# Fitting a minibinder to an McjB-like domain

The target is a Hyphomicrobiales protein containing a microcin J25-processing protein McjB C-terminal domain, and the sequence here may cover just one domain. The binding site spans helices, strands and loops, mixing hydrophobic side chains with charged ones.

Target sequence: MRRLIWWHARLLPAIVGGRDLQAVLRYTDVRPDPAFAGMPAEAIAGWVMAATRKPWLMRKRRCLRQGLLGMRFMRLAGHDPELHFGIDRRSLAGPTVAAHCWVVLAGRPVLNDILEDMEPLHVWRPT

The binder is a 65-residue, three-helix miniprotein that starts as: QSISPVLRELFQKILAVFSSGSGARAREFKAALRRFARIVSDPSRSEEEREEVVRETSRAILDLF

Co-folded model of the target and the binder:
Amino acid sequence: MRRLIWWHARLLPAIVGGRDLQAVLRYTDVRPDPAFAGMPAEAIAGWVMAATRKPWLMRKRRCLRQGLLGMRFMRLAGHDPELHFGIDRRSLAGPTVAAHCWVVLAGRPVLNDILEDMEPLHVWRPT
Amino acid sequence: QSISPVLRELFQKILAVFSSGSGARAREFKAALRRFARIVSDPSRSEEEREEVVRETSRAILDLF
């Protein structure tokens, strides 16, 4: 799994880049694979973060790419995570809007930090 | 068809959030959402125009993250 996450992190812009939101979210719509059963969600999150550490690799949509990878590979391992989207309400008065996404499993964030003053937008649960 | 439920929910919530915003990016994004709503609701628009504005707006949302 770790090497597959590494390759997907580098190929993700080609796999889902330039596509609409539906196509991007369909990347997470995978069935569990018995070959990856029992892989801990925290290990998968650690491998996603390690694979996406390079700033030049993740110039745009970094938190979304990390969320998409976490969602796909945690589902392959048999977990049922959710992808949460939010906007920092404090950023709306400034020159840039801070939007963010993070992965939740069993009511706990497992990938990416939650912003302090977040307006919730959506929770994506693949079928 | 047309607009996925996910895209519609994100548009409505982002538009509501941005209606209180005054920053240049908030105004720009709000203008894009208004254009989307106008084109999608106009029965005289072609299906190609609707599909294009759906793609444009999806990209604009993705670019927030």

All structures and binding outcomes here are predicted by computer, and none has been measured in a lab. Each variant makes one or more swaps in the incumbent, the best design so far. Swaps are always in the binder, and target residues are labelled as such.

## Helix 3 and the target's Arg61

The first variant combines Gly21Ala, in a loop, with Arg59Asn, on helix 3. Predicted binding is stronger. Arg59 only grazes target Gly18, Arg19 and Arg61, whereas Asn59 hydrogen-bonds to target Arg61 through both side chain and backbone. Removing a positive charge near those arginines may also help. Ala21, like the glycine, just brushes target Leu92, but neither swap is tested alone. Both carry forward.

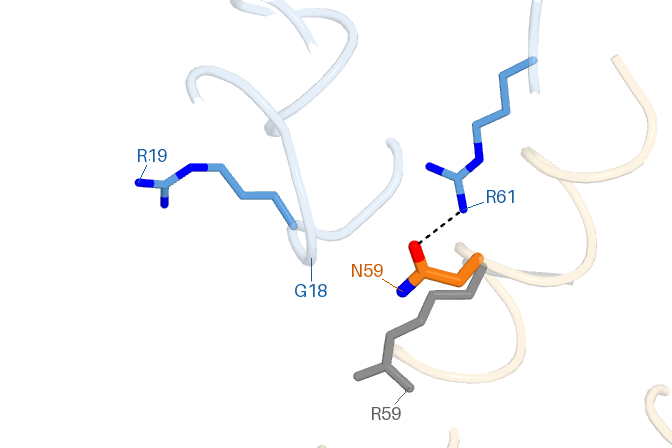
Arg59Asn, with the old side chain in gray, the new one in orange, and target Gly18, Arg19 and Arg61 in blue. These views use one predicted model apiece and draw its polar contacts as dashes; only those that persist from model to model count as bonds in the text.

With Ser58Asn and Leu62Asp, both on helix 3, predicted binding is far weaker, and no reliable pose emerges. In the incumbent, Ser58 rests against target Asp20 and Leu21, while Leu62 nestles among target Leu21, Val24, Arg61 and Leu64. Burying aspartate's charge in such greasy surroundings is probably costly, and the larger asparagine may add crowding.

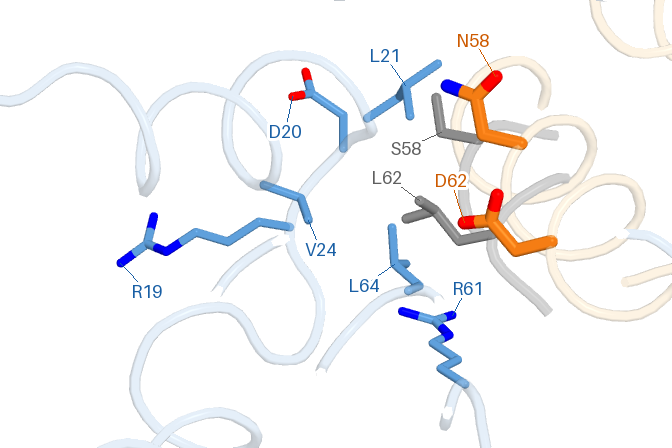
Leu62Asp and Ser58Asn, laid onto the incumbent's pose, near target Asp20, Leu21, Val24, Arg61 and Leu64.

## Across the three helices

Leu7Asn and Phe18Tyr on helix 1, together with Arg55Asp on helix 3, weaken predicted binding. Beforehand, Leu7 touches target Leu21, Phe18 lies against target Ile87, Leu92 and Val97, and Arg55 hardly reaches target Gly18. Added polarity at the hydrophobic contacts could be responsible, but the variant's placement is too uncertain to tell.

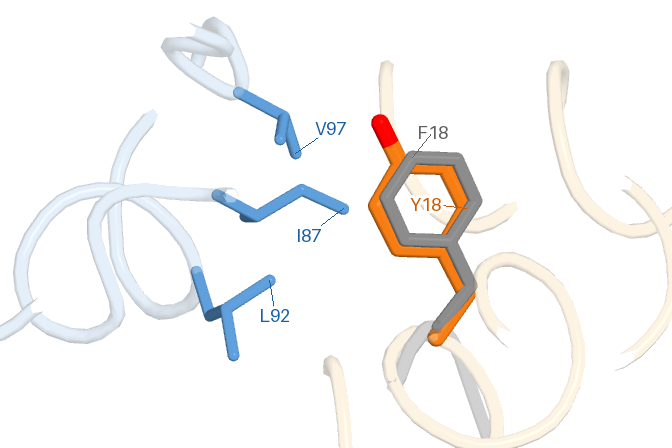
Phe18Tyr beside target Ile87, Leu92 and Val97.

Pairing Glu9Asp on helix 1 with the reversal Asn59Arg leaves predicted binding about the same. Asp9 keeps glutamate's hydrogen bond and packing with target His122. Arg59 gives up the hydrogen bonds to target Arg61, while binder Gly23 and Arg25 gain contacts that may compensate. Asn59 therefore looks dispensable in this setting, though the incumbent keeps it.

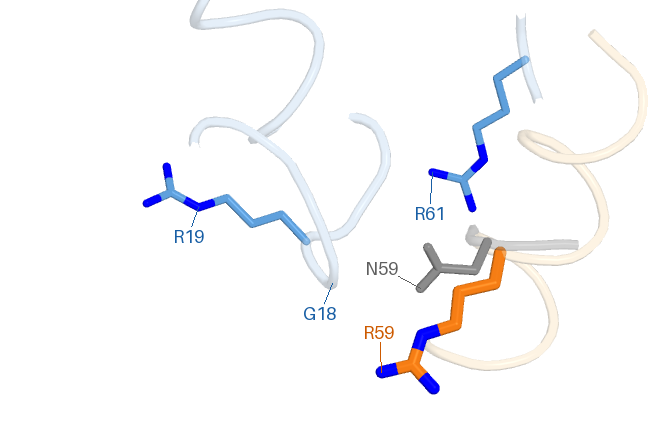
Asn59Arg beside target Gly18, Arg19 and Arg61.

Ile39Val, on helix 2, makes no real difference to predicted binding. Neither side chain has a lasting contact with the target, which probably explains why trimming a carbon matters so little. Ile39 stays.

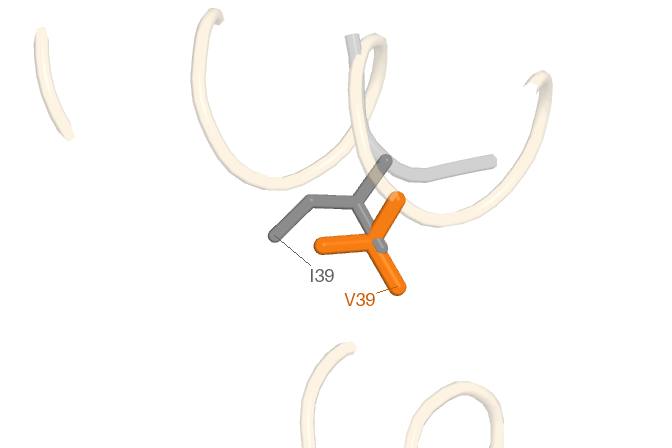
Ile39Val, with no target residue close enough to draw.

## Helix 1 and its flanking loops

Val6Met and Lys13Phe, both on helix 1, make predicted binding much weaker. Val6 fits among target Leu21, Leu25, His122 and Trp124, and Lys13 lies along target Leu121. The variant cannot be placed with confidence. Methionine may be too long for valine's niche, or a rigid ring may be a poor substitute for flexible lysine.

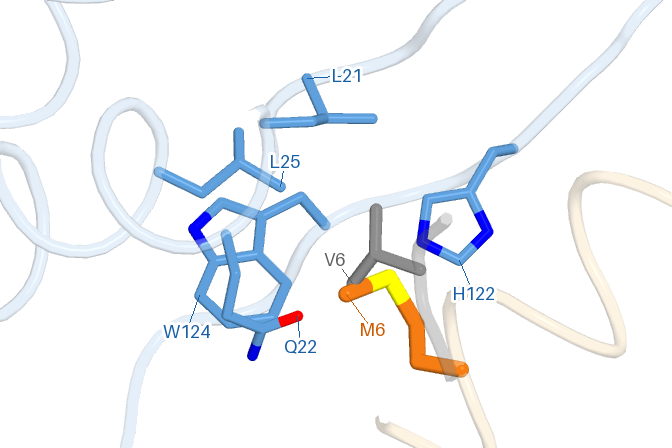
Val6Met among target Leu21, Gln22, Leu25, His122 and Trp124.

Two loop swaps, Ser4Leu and Gly23Thr, give weaker predicted binding. Leu4 loses serine's contact with target Gln22, which binder Gln1 and Ile3 now meet instead. Position 23 has no steady contact before or after. Binder Val6 loses target Leu21 and Leu25, and binder Leu10 also loses target Leu21, suggesting that helix 1 sits less snugly.

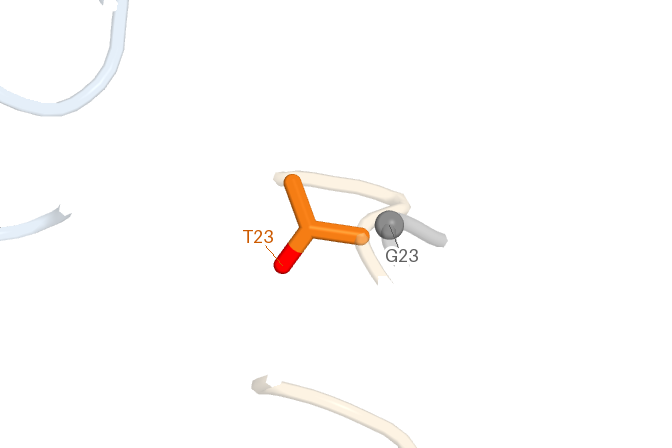
Gly23Thr, with the old binder laid onto the new pose and no target residue near enough to draw.

When Ser4Glu comes with Leu64Ile on helix 3, predicted binding is weaker. Ile64 turns a glancing touch on target Ala99 into packing and a backbone hydrogen bond. Glu4, however, lets go of target Gln22, and binder Val6 and Leu10 lose the same contacts as in the previous variant. The shared pattern hints that Ser4 helps seat helix 1, although it is never swapped alone.

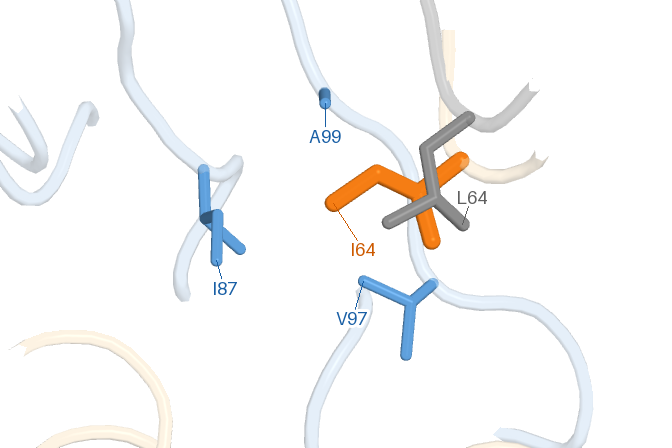
Leu64Ile beside target Ile87, Val97 and Ala99.

The helix 1 pair Val6Ala and Val17Thr sharply weakens predicted binding and leaves no trustworthy pose. Alanine would fill less of Val6's hydrophobic niche. Threonine keeps valine's shape but brings a hydroxyl to where Val17 meets target Ile87, Leu92 and Glu119. Either change could erode nonpolar packing.

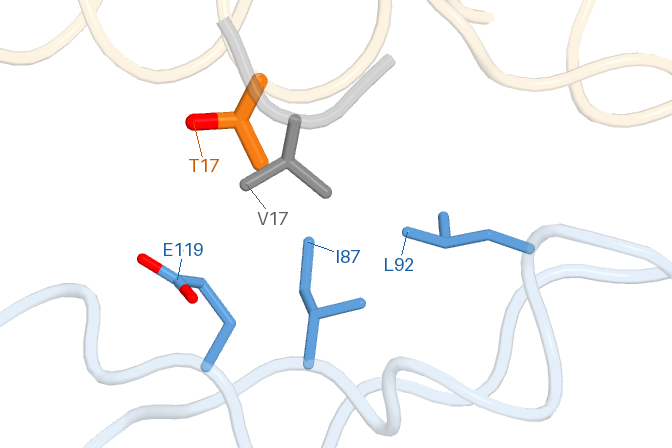
Val17Thr, laid onto the incumbent's pose, with target Ile87, Leu92 and Glu119.

## Around the target's Phe85

Leu10Phe, alone on helix 1, strengthens predicted binding. The ring keeps leucine's contacts with target Leu21, Leu121 and His122 and also reaches target Phe85, so it probably fills hydrophobic space that leucine leaves open. Elsewhere, binder Asn59 gains a hydrogen bond to the backbone of target Arg19, and binder Phe65 loses one with target Cys63. Phe10 joins the incumbent.

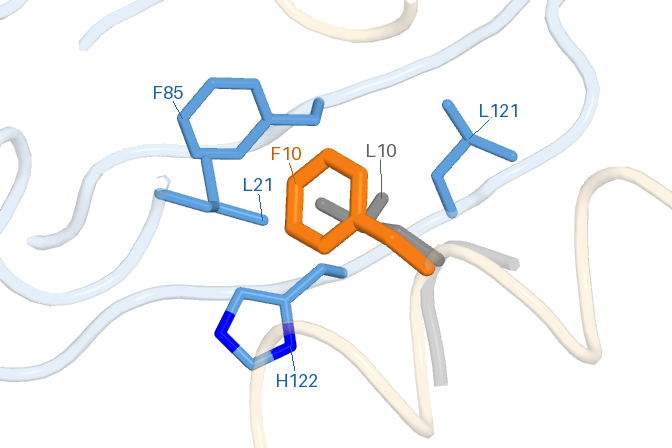
Leu10Phe among target Leu21, Phe85, Leu121 and His122.

Next come Glu9Leu and Phe10Ile, and predicted binding is far weaker. Leu9 cannot make glutamate's hydrogen bond to target His122 and loses steady contact altogether. Ile10 still touches target Leu21 and His122 but no longer reaches target Phe85 or Leu121. A new salt bridge from binder Lys13 to target Glu119 apparently cannot cover these losses.

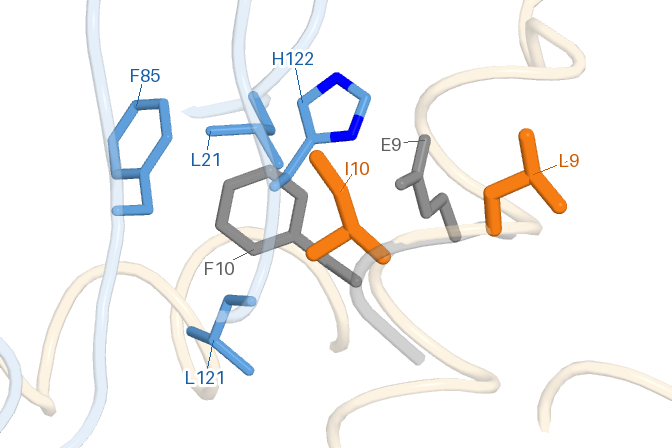
Phe10Ile and Glu9Leu with target Leu21, Phe85, Leu121 and His122.

Asn59Leu on helix 3 plus Phe65Val at the C-terminus leaves predicted binding much weaker, with no dependable pose. In the incumbent, Phe65 is tucked against target Cys63, Phe85, Ala99, His100 and Cys101, a pocket that valine probably underfills. Leucine also lacks the amide with which Asn59 bonds to target Arg19 and Arg61. The two effects cannot be separated here.

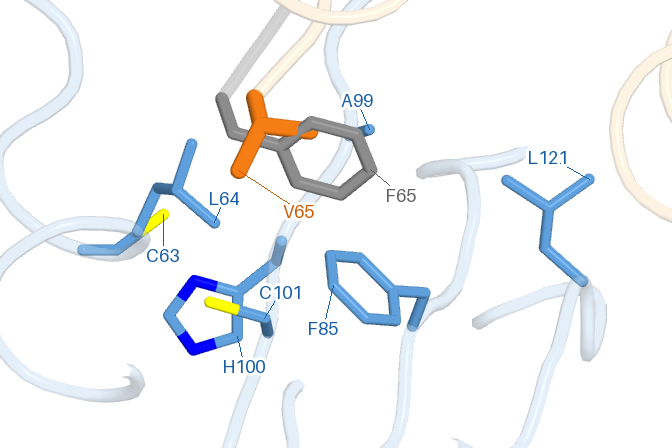
Phe65Val with target residues including Cys63, Phe85, Ala99, His100 and Cys101.

## The target's Glu119 strand and Val97 loop

With Lys13Arg on helix 1 and Arg25Gln on helix 2, predicted binding becomes stronger. Arg13 retains lysine's packing against target Leu121 and adds a salt bridge to target Glu119 and a hydrogen bond to the backbone of target Pro120. Arginine's broad, charged tip suits such multiple partners.

Arg25 merely skims target Pro95 and Val97, whereas Gln25 hydrogen-bonds to the backbone of both and rests on target Thr96. Either swap could account for the gain, and both are kept.

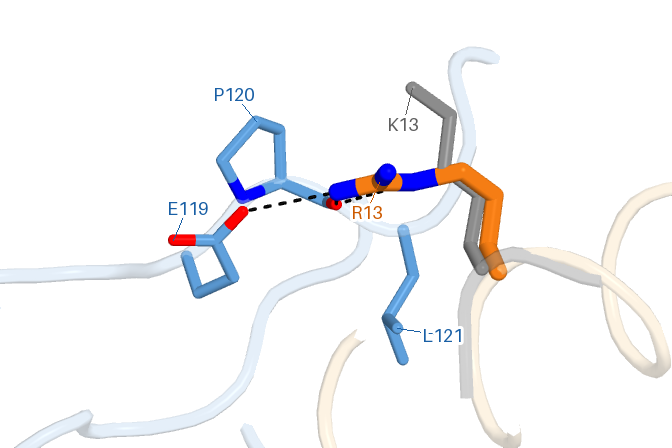
Lys13Arg beside target Glu119, Pro120 and Leu121.

Leu7Gln and Phe18Leu on helix 1, with Arg27Glu on helix 2, yield stronger predicted binding. Gln7 preserves leucine's contact with target Leu21, adds target Gln22 and hydrogen-bonds to target Asp20, a plausible match for this partly polar patch. Leu18 keeps target Val97 but gives up the ring's contacts with target Ile87 and Leu92. Position 27 makes no steady contact in either form. All three carry forward, with their individual contributions unknown.

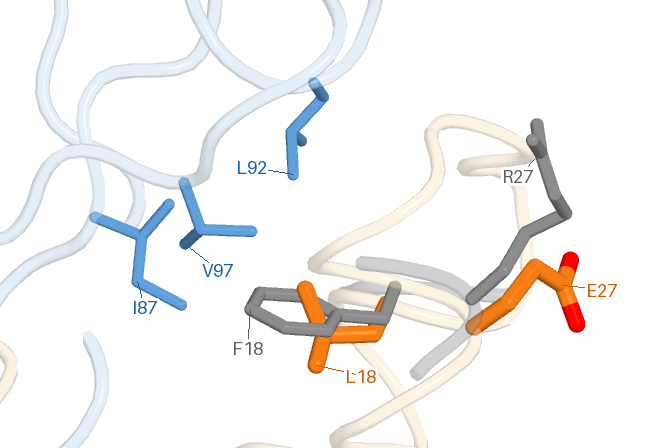
Phe18Leu and Arg27Glu, shown with target Ile87, Leu92 and Val97.

## The target's Leu21 and Leu121

After Ile3Val in the N-terminal loop and Leu62Met on helix 3, predicted binding is essentially unchanged. Neither residue at position 3 settles against the target. Met62 keeps leucine's contacts with target Leu21, Val24 and Leu64 and adds target Arg61, suggesting that another hydrophobic side chain of similar size can serve. The incumbent stands.

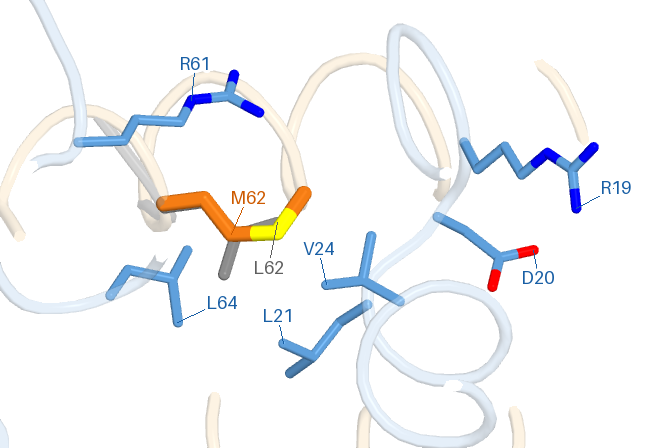
Leu62Met with target residues including Leu21, Val24, Arg61 and Leu64.

Combining Gln7Leu and Arg13Trp on helix 1 makes predicted binding far weaker. Leu7 loses the hydrogen bond to target Asp20 and only grazes target Leu21. Trp13 lies against target Leu121 and His122 but forfeits the polar links to target Glu119 and Pro120. Earlier incumbents carry Leu7, which casts suspicion on tryptophan, though both swaps may contribute.

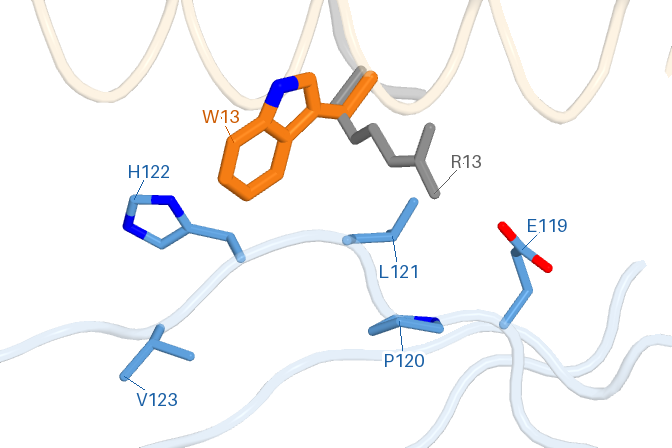
Arg13Trp beside target Glu119, Pro120, Leu121, His122 and Val123.

## The whole interface

The best design overall carries Leu7Gln, Leu10Phe, Lys13Arg, Phe18Leu, Gly21Ala, Arg25Gln, Arg27Glu and Arg59Asn. Its predicted binding is far stronger than the starting design's, and its interface is modelled with confidence.

Final sequence: QSISPVQREFFQRILAVLSSASGAQAEEFKAALRRFARIVSDPSRSEEEREEVVRETSNAILDLF

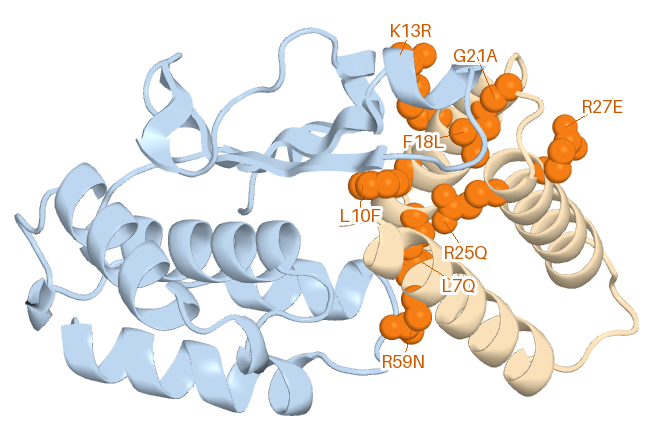
The final complex, with the target in pale blue, the binder in pale orange, and side chains that differ from the start as orange spheres.

The predictions favor a well-filled hydrophobic center. The clearest case is phenylalanine at binder position 10, reaching target Phe85, since that gain comes from a single swap. Combined swaps also support keeping valines at 6 and 17, leucine or methionine at 62, and the Phe65 ring in its pocket.

Around that center, they favor polar residues with specific partners: Gln7 for target Asp20, an acid at 9 for target His122, Arg13 for target Glu119 and Pro120, and Gln25 for the backbone of the target's Val97 loop. Ser4 seems worth keeping beside target Gln22, while the case for Asn59 is less firm.

The changes to avoid, all inferred from combined swaps, are a charge at binder position 62, a hydroxyl at 17, a longer or shorter side chain at 6, a smaller one at 10 or 65, and an aromatic ring at 13.